Client: What is the target?

Consultant: It is uL24, an archaeal protein of the large ribosomal subunit.

Client: Here is its sequence: MSSKPSKVRKKLFKSPAHIRSNRISSHLSDDLRDKYGIRSMRLRKGDTVKVMRGEYKGIEGKVKGVNAKTGRITVEGITREKIAGGTVPVEVHSSKVVIMNLNLDDKWRKDKLEAHEEA

My starting design is a 92-residue minibinder: PEYNISEAEYEIIYSKLDRVVDLREDGNSTAEEIRNALLDLRDAALALMNKHGMTRDDLMAYLLDVLWYVMGGKLEAVFEMLDIIENAIFNQ

Computed backbone of the complex, before any changes:
């Protein structure tokens, strides 16, 4: 009979404020999390994401648009055909994607990430 | 919208998720034990969603955050578990 895993996985964390949903945050990939020690970040245009759940699971692409009010994004290559022809982007909820590559054009974001990396 | 989820509500969700994860990782768990844990989680998750007026997407985003604290490890495994959980909540 196997024993339960160690209590290391079950940690006592403060509190709902730490877990409060950020409407346009997404989890960093395992590699980025290991590099920067950060679990999630606010999505920006130009970030590369991979869809991890839903109809578009497995598609990677750059973030084209971010809707902070709804928590949804549009991703390069995720579109739907219009009846009149042409395509329209399909929104995907930020919780269904993982950030695979960060857009570092913003100096403030870059400085924040470098501070975490050195810690 | 922002949701002010209490510590007590968080602890309930955490414990239900932890039980599902423990049972699925335990080689001796029965399918019925796992199903019952998923139904128990479902009831708690739906109560939370209804109390706070959360959308399905908001609920699943919250469950992802808590589940990652429960499981640790690789995000792909966390997302796979989340698919099982969403089906148990919404696709009876």
């Amino acid at each position: 009979m196997s024993s339960k895993p160690s209590k290391v996985r079950k940690k006592l964390f403060k509190s709902p404020a730490h877990i409060r949903s950020n409407r346009i945050s997404s989890h960093l990939s395992d590699d980025l999390r290991d590099k920067y020690g950060i679990r999630s970040m606010r999505l920006r245009k130009g970030d590369t994401v991979k869809v991890m759940r839903g109809e578009y699971k497995g598609i990677e692409g750059k973030v084209k648009g971010v809707n902070a009010k709804t928590g949804r994004i549009t991703v390069e290559g995720i579109t739907r055909e219009k009846i009149a022809g042409g395509t329209v982007p399909v929104e995907v909820h930020s919780s269904k994607v993982v950030i695979m590559n960060l857009n570092l054009d913003d100096k403030w974001r870059k400085d924040k990430l470098e501070a975490h990396e050195e810690a | 919208p922002e949701y002010n989820i209490s510590e007590a509500e968080y602890e309930i969700i955490y414990s239900k998720l932890d039980r599902v994860v423990d049972l699925r990782e335990d080689g001796n768990s029965t399918a019925e034990e796992i199903r019952n844990a998923l139904l128990d989680l479902r009831d708690a998750a739906l109560a939370l969603m209804n109390k706070h007026g959360m959308t399905r997407d908001d609920l699943m985003a919250y469950l992802l955050d808590v589940l990652w604290y429960v499981m640790g490890g690789k995000l792909e495994a966390v997302f796979e578990m989340l698919d099982i959980i969403e089906n148990a909540i919404f696709n009876q």

Where does it sit?

Consultant: On an arginine-rich surface spanning the target's loops (Arg20, Arg23, Arg39, Met52, Arg53), strands (His27, Arg72, Val98) and helices (Asp30, Arg33). Every structure and binding outcome here comes from computation, with nothing measured.

Client: What happens with binder substitutions L64E, K74N and L75F together?

Consultant: That mutant comes out far behind in the prediction. Leu64 in helix 3 and Leu75 in helix 4 both rest against target His27, while loop residue Lys74 only grazes target Asp30. No reliable pose emerges. Disturbing the leucine packing is a plausible cause, but the substitutions cannot be separated.

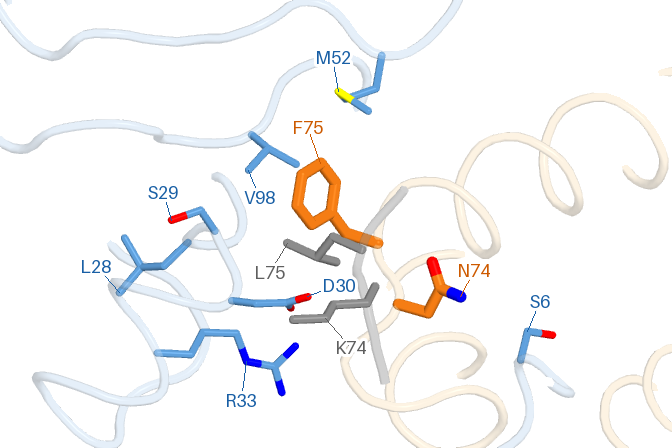
L75F and K74N near target Asp30, Arg33 and Val98, with old side chains gray, new ones orange and target residues blue. Throughout, dashed lines are the polar contacts of just the one model drawn; only those that persist from model to model count as bonds in the text.

Client: And D18E, Y69R and L82N?

Consultant: The prediction puts them well behind the start, with no dependable placement. Tyr69 in helix 3 contacts target His18, Ile19 and Arg39, Leu82 in helix 4 leans on target Arg53, and Asp18 in helix 1 has no regular partner. An arginine beside target Arg39 may be repelled, though any of the substitutions could contribute.

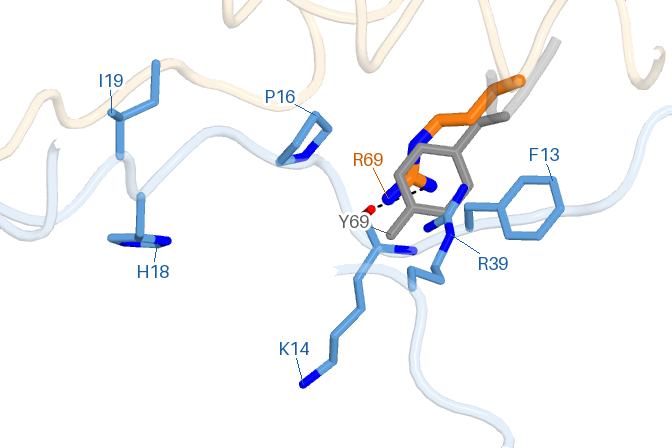
Y69R beside target His18, Ile19 and Arg39.

Client: What about K74Y alone?

Consultant: It comes out behind, and the model cannot place it confidently. Lys74 only brushes target Asp30, so the contacts explain little, although losing a positive charge near that acid might matter.

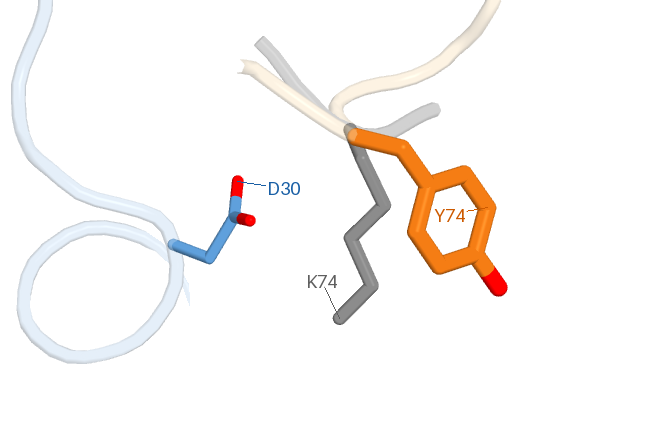
K74Y beside target Asp30.

Client: Suppose I combine E2D, D57N and D83Q?

Consultant: The mutant falls far behind in the prediction. Glu2 in the opening loop, Asp57 in helix 3 and Asp83 in helix 4 form salt bridges with target Arg20, Arg72 and Arg53, respectively. Shortening the first and neutralizing the others leaves the pose uncertain, probably through lost charge pairing.

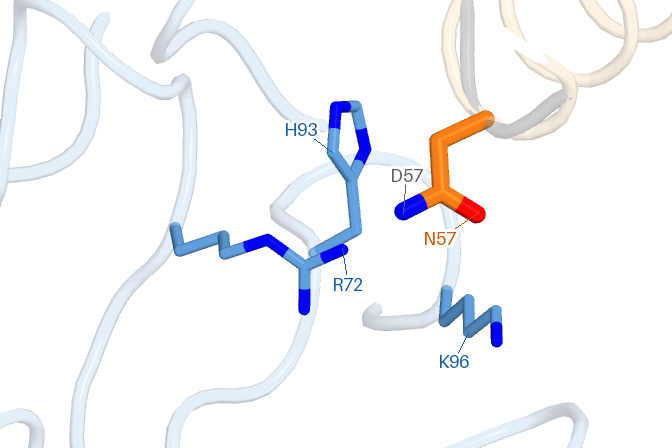
D57N overlaid on the earlier pose, near target Arg72, His93 and Lys96.

Client: How does W68Y fare?

Consultant: It comes out far ahead in the prediction. Trp68, in helix 3, lies against target His27, Arg33 and Arg39. Tyrosine still packs on His27 and Arg39 but hydrogen-bonds to Arg33, so the gain may come from adding a polar partner while keeping an aromatic face. This becomes the working design.

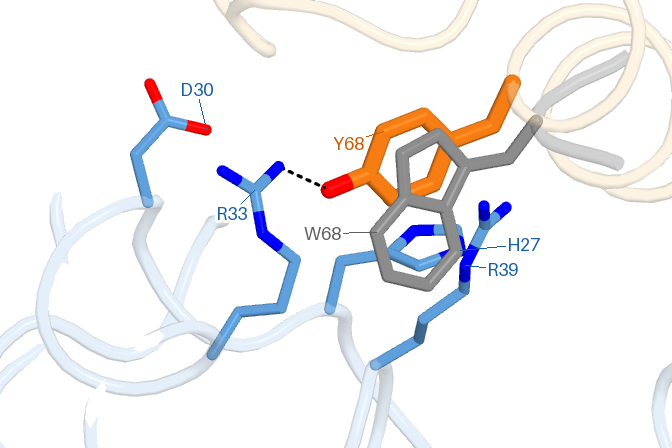
W68Y among target His27, Arg33 and Arg39.

Client: What does L75Y do on that background?

Consultant: The computed result is far behind the working design. Leu75 nestles against target His27, Ser29 and Val98, its backbone hydrogen-bonded to Asp30. Tyrosine reaches target Met52 and Met100 but leaves His27, and binder Tyr68 loses its hold on Arg33 and Arg39. Binder Glu76 also comes close to the like-charged Asp30. Despite new contacts elsewhere, the ring seems too bulky here.

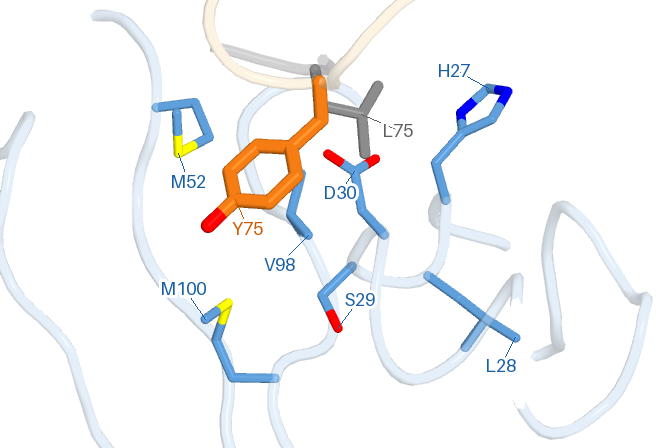
L75Y near target His27, Met52, Val98 and Met100.

Client: And D83N?

Consultant: It lands far behind in the prediction, without a trustworthy pose. Asparagine has nearly the shape of Asp83 but cannot form its salt bridge with target Arg53, which suggests that the charge is what counts.

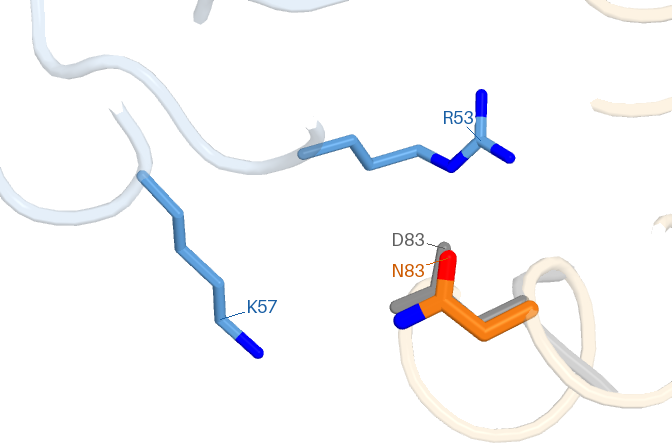
D83N overlaid on the earlier pose, near target Arg53 and Lys57.

Client: What if position 68 changes again, with Y68Q?

Consultant: That mutant comes out a long way behind. Glutamine hydrogen-bonds to target His27 and Arg33, but the ring's packing against His27 and Arg39 disappears, as does the backbone hydrogen bond from binder Gly73 to Arg33. Polar contacts apparently cannot replace the aromatic surface.

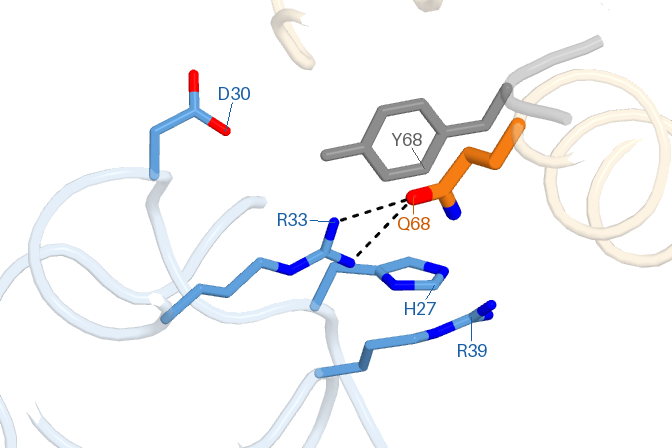
Y68Q among target His27, Arg33 and Arg39.

Client: And Y68E?

Consultant: Again the prediction puts it far behind. Glutamate forms salt bridges with target Arg33 and Arg39 and hydrogen-bonds to His27, yet the pose shifts. Binder Leu64 leaves target Ser95, Leu75 leaves His27, and Gly73 loses its bond to Arg33. Even among arginines, a ring seems to seat this region better than a charge.

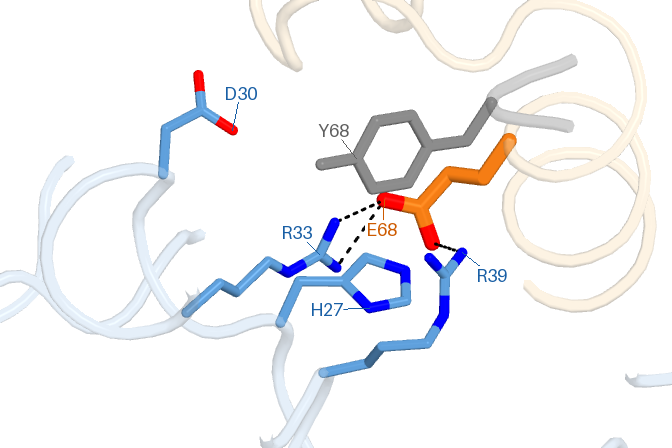
Y68E among target His27, Arg33 and Arg39.

Client: What is the outcome for E86Q?

Consultant: It trails by a wide margin in the prediction, and its placement is unreliable. Glu86 sits a turn beyond Asp83 in helix 4 and also pairs with target Arg53. The neutral amide gives up that salt bridge, so Arg53 appears to need both acids.

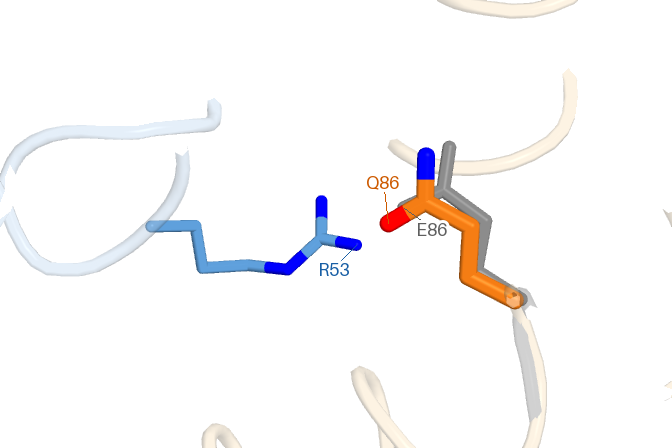
E86Q overlaid on the earlier pose, beside target Arg53.

Client: How about D22Y, in helix 1?

Consultant: It comes out about level, and the working design stays. Asp22 pairs with target Lys4 in that design, whereas tyrosine finds no lasting partner, and binder Tyr10 loses touch with target Ile19. These contacts outside the main site look dispensable.

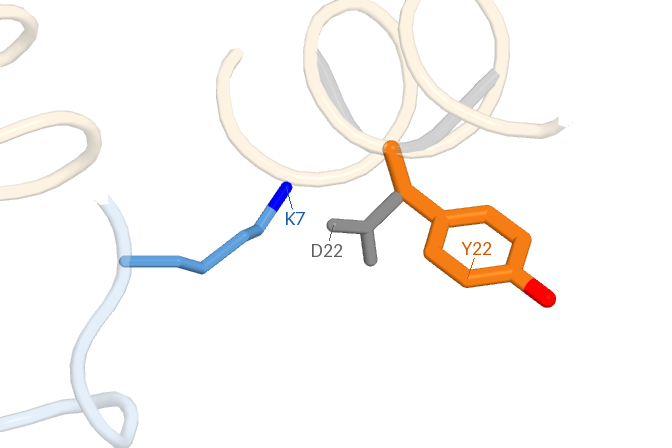
D22Y near target Lys7, with the old binder overlaid on the new pose.

Client: And Y69D?

Consultant: This one comes out ahead in the prediction. In the working design, Tyr69 simply rests on target Arg39, and aspartate turns that contact into a salt bridge. The charge pairing probably outweighs the lost ring and the loss of binder Tyr10's contact with target Ile19. Y69D joins W68Y in the working design.

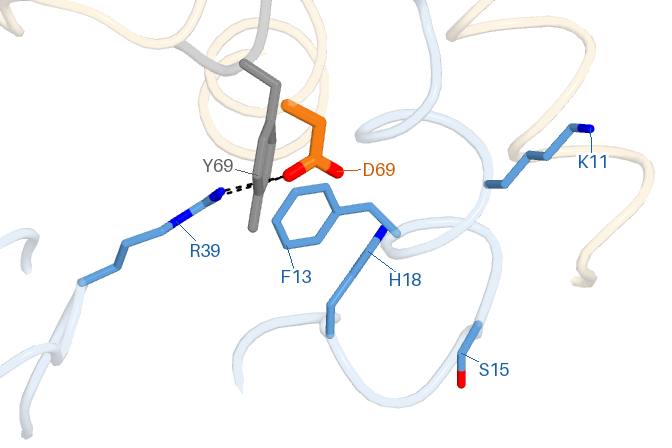
Y69D near target His18 and Arg39.

Client: What do E2D, N4Y and L75A do together?

Consultant: They finish behind in the prediction. In the opening loop, Glu2 skims target Ser21 and Asn4 has no stable partner, while the new Asp2 pairs with target Arg20 and Tyr4 meets His18. Ala75, however, loses the leucine's packing on target His27, Ser29 and Val98. The pose shifts, and binder Tyr68 loses its hydrogen bond to Arg33.

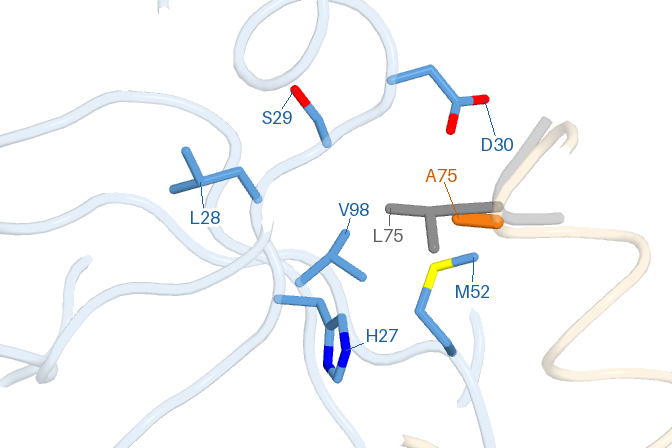
L75A near target His27, Ser29 and Val98.

Client: And L75A by itself?

Consultant: It also comes out behind, so it is enough to cause a setback. The backbone bond to target Asp30 survives, but the side-chain packing and Tyr68's bond to target Arg33 are gone again. With alanine apparently too small and tyrosine too large, leucine looks well matched to this space.

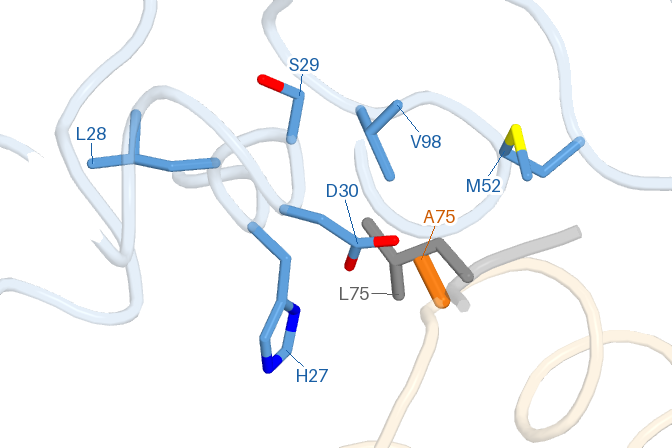
L75A alone, beside target His27, Asp30 and Val98.

Client: What about P1F, N4Y and D65E?

Consultant: The prediction places this mutant ahead, and all three enter the working design. Position 1 trades a faint touch on target Arg23 for one on Arg20, and Tyr4 lies against target His18. In helix 3, Asp65 has a salt bridge to target Arg20. The longer Glu65 pairs with Arg39 instead and adds packing on His27, keeping the hydrogen bonds to both. The pose shifts, and no single substitution can take the credit.

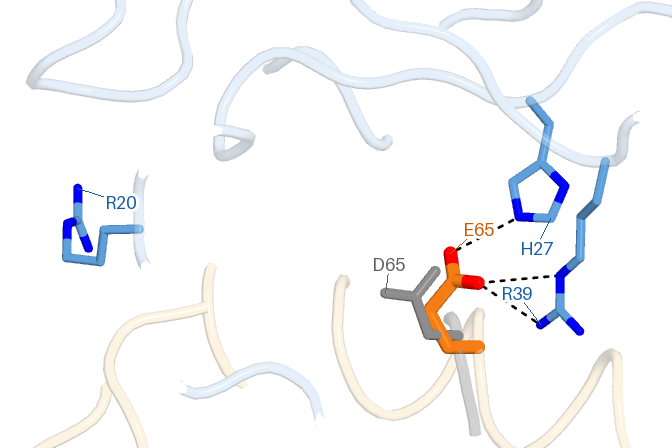
D65E among target Arg20, His27 and Arg39.

Client: How does R24I do?

Consultant: It falls behind in the prediction. Neither arginine nor isoleucine at this helix 1 position touches the target consistently, so the contacts offer no explanation.

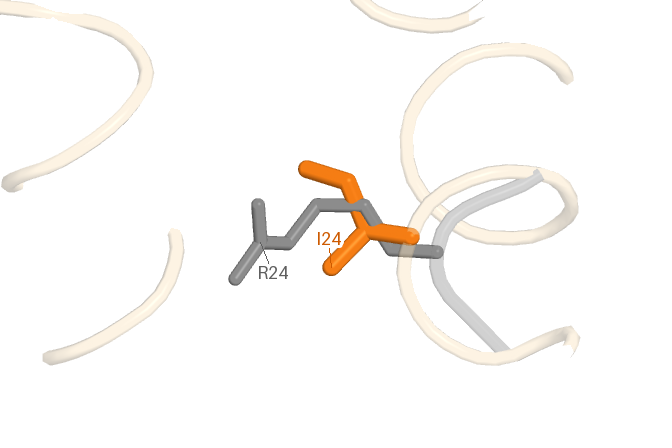
R24I, with the old binder overlaid on the new pose and no target residue close enough to draw.

Client: And E7K?

Consultant: The prediction is essentially unchanged, so it is not kept. Glu7 in helix 1 has no steady partner, and lysine just grazes target Pro16. Its charge seems to matter little at this edge.

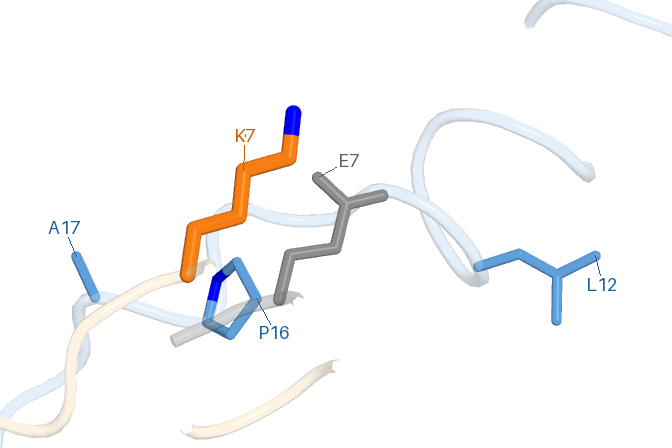
E7K near target Leu12, Pro16 and Ala17.

Client: What if E7K comes with F1P and E2D?

Consultant: That mutant comes out roughly even, and the working design stands. Phe1 hardly touches target Arg20, whereas Pro1 makes a backbone hydrogen bond to target Arg23. Asp2 loosens Glu2's packing on Arg20, and Lys7 settles against target Ser15. These changes either cancel or matter little.

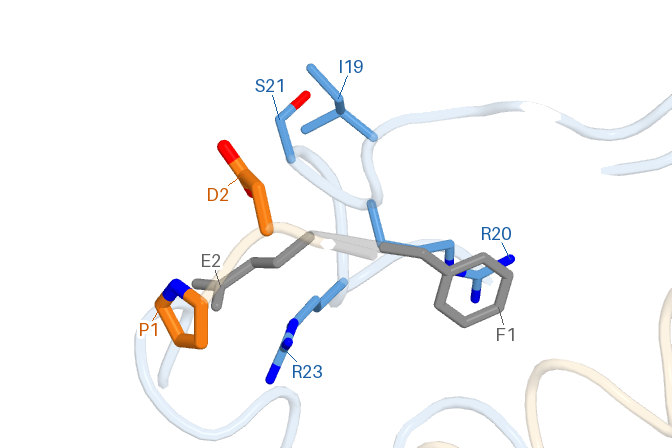
E2D and F1P near target Arg20, Ser21 and Arg23, with the old binder overlaid on the new pose.

Client: What does D57L give?

Consultant: A mutant far behind in the prediction, with no credible pose. Asp57 pairs with target Arg72 and lies against His93. Leucine offers a nonpolar surface but no charge, so the missing salt bridge is the likely cause.

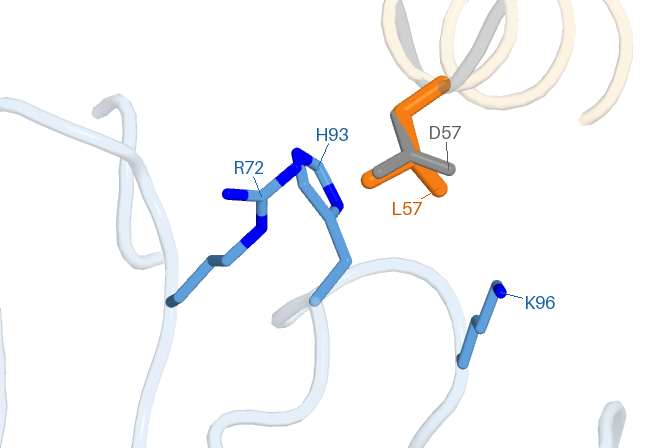
D57L overlaid on the earlier pose, near target Arg72, His93 and Lys96.

Client: Which design is best overall?

Consultant: The working design carrying P1F, N4Y, D65E, W68Y and Y69D. It comes out far ahead of the start in the prediction, with a confidently modelled interface.

Its sequence is: FEYYISEAEYEIIYSKLDRVVDLREDGNSTAEEIRNALLDLRDAALALMNKHGMTRDDLMAYLLEVLYDVMGGKLEAVFEMLDIIENAIFNQ

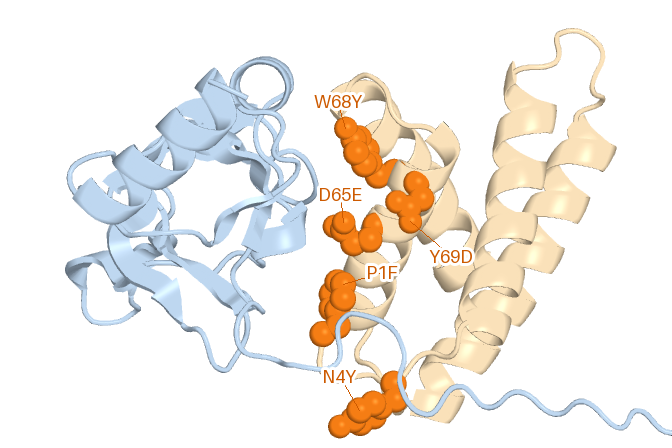
The final complex, with the target pale blue, the binder pale orange and side chains that differ from the start as orange spheres.

Client: So what does this target want from a binder?

Consultant: The predictions favor acids facing its arginines, around a closely fitted patch of packing. On the binder, that means Asp57 for target Arg72, Asp83 and Glu86 for Arg53, and Asp69 for Arg39. Glu65 also pairs with Arg39, though its benefit is not isolated.

In the middle, they favor tyrosine at binder position 68, whose ring meets target His27 and Arg39 while it hydrogen-bonds to Arg33, and leucine at 75, against His27, Ser29 and Val98. Binder Leu64, Phe79 and Leu82 add modelled packing, but none is changed on its own. Positions 7 and 22 look more tolerant.

The predictions argue against neutralizing the acids at 57, 83 or 86, trading the ring at 68 for glutamine or glutamate, making 75 much larger or smaller, and assuming that Lys74 or Arg24 is free to change just because it makes little or no contact.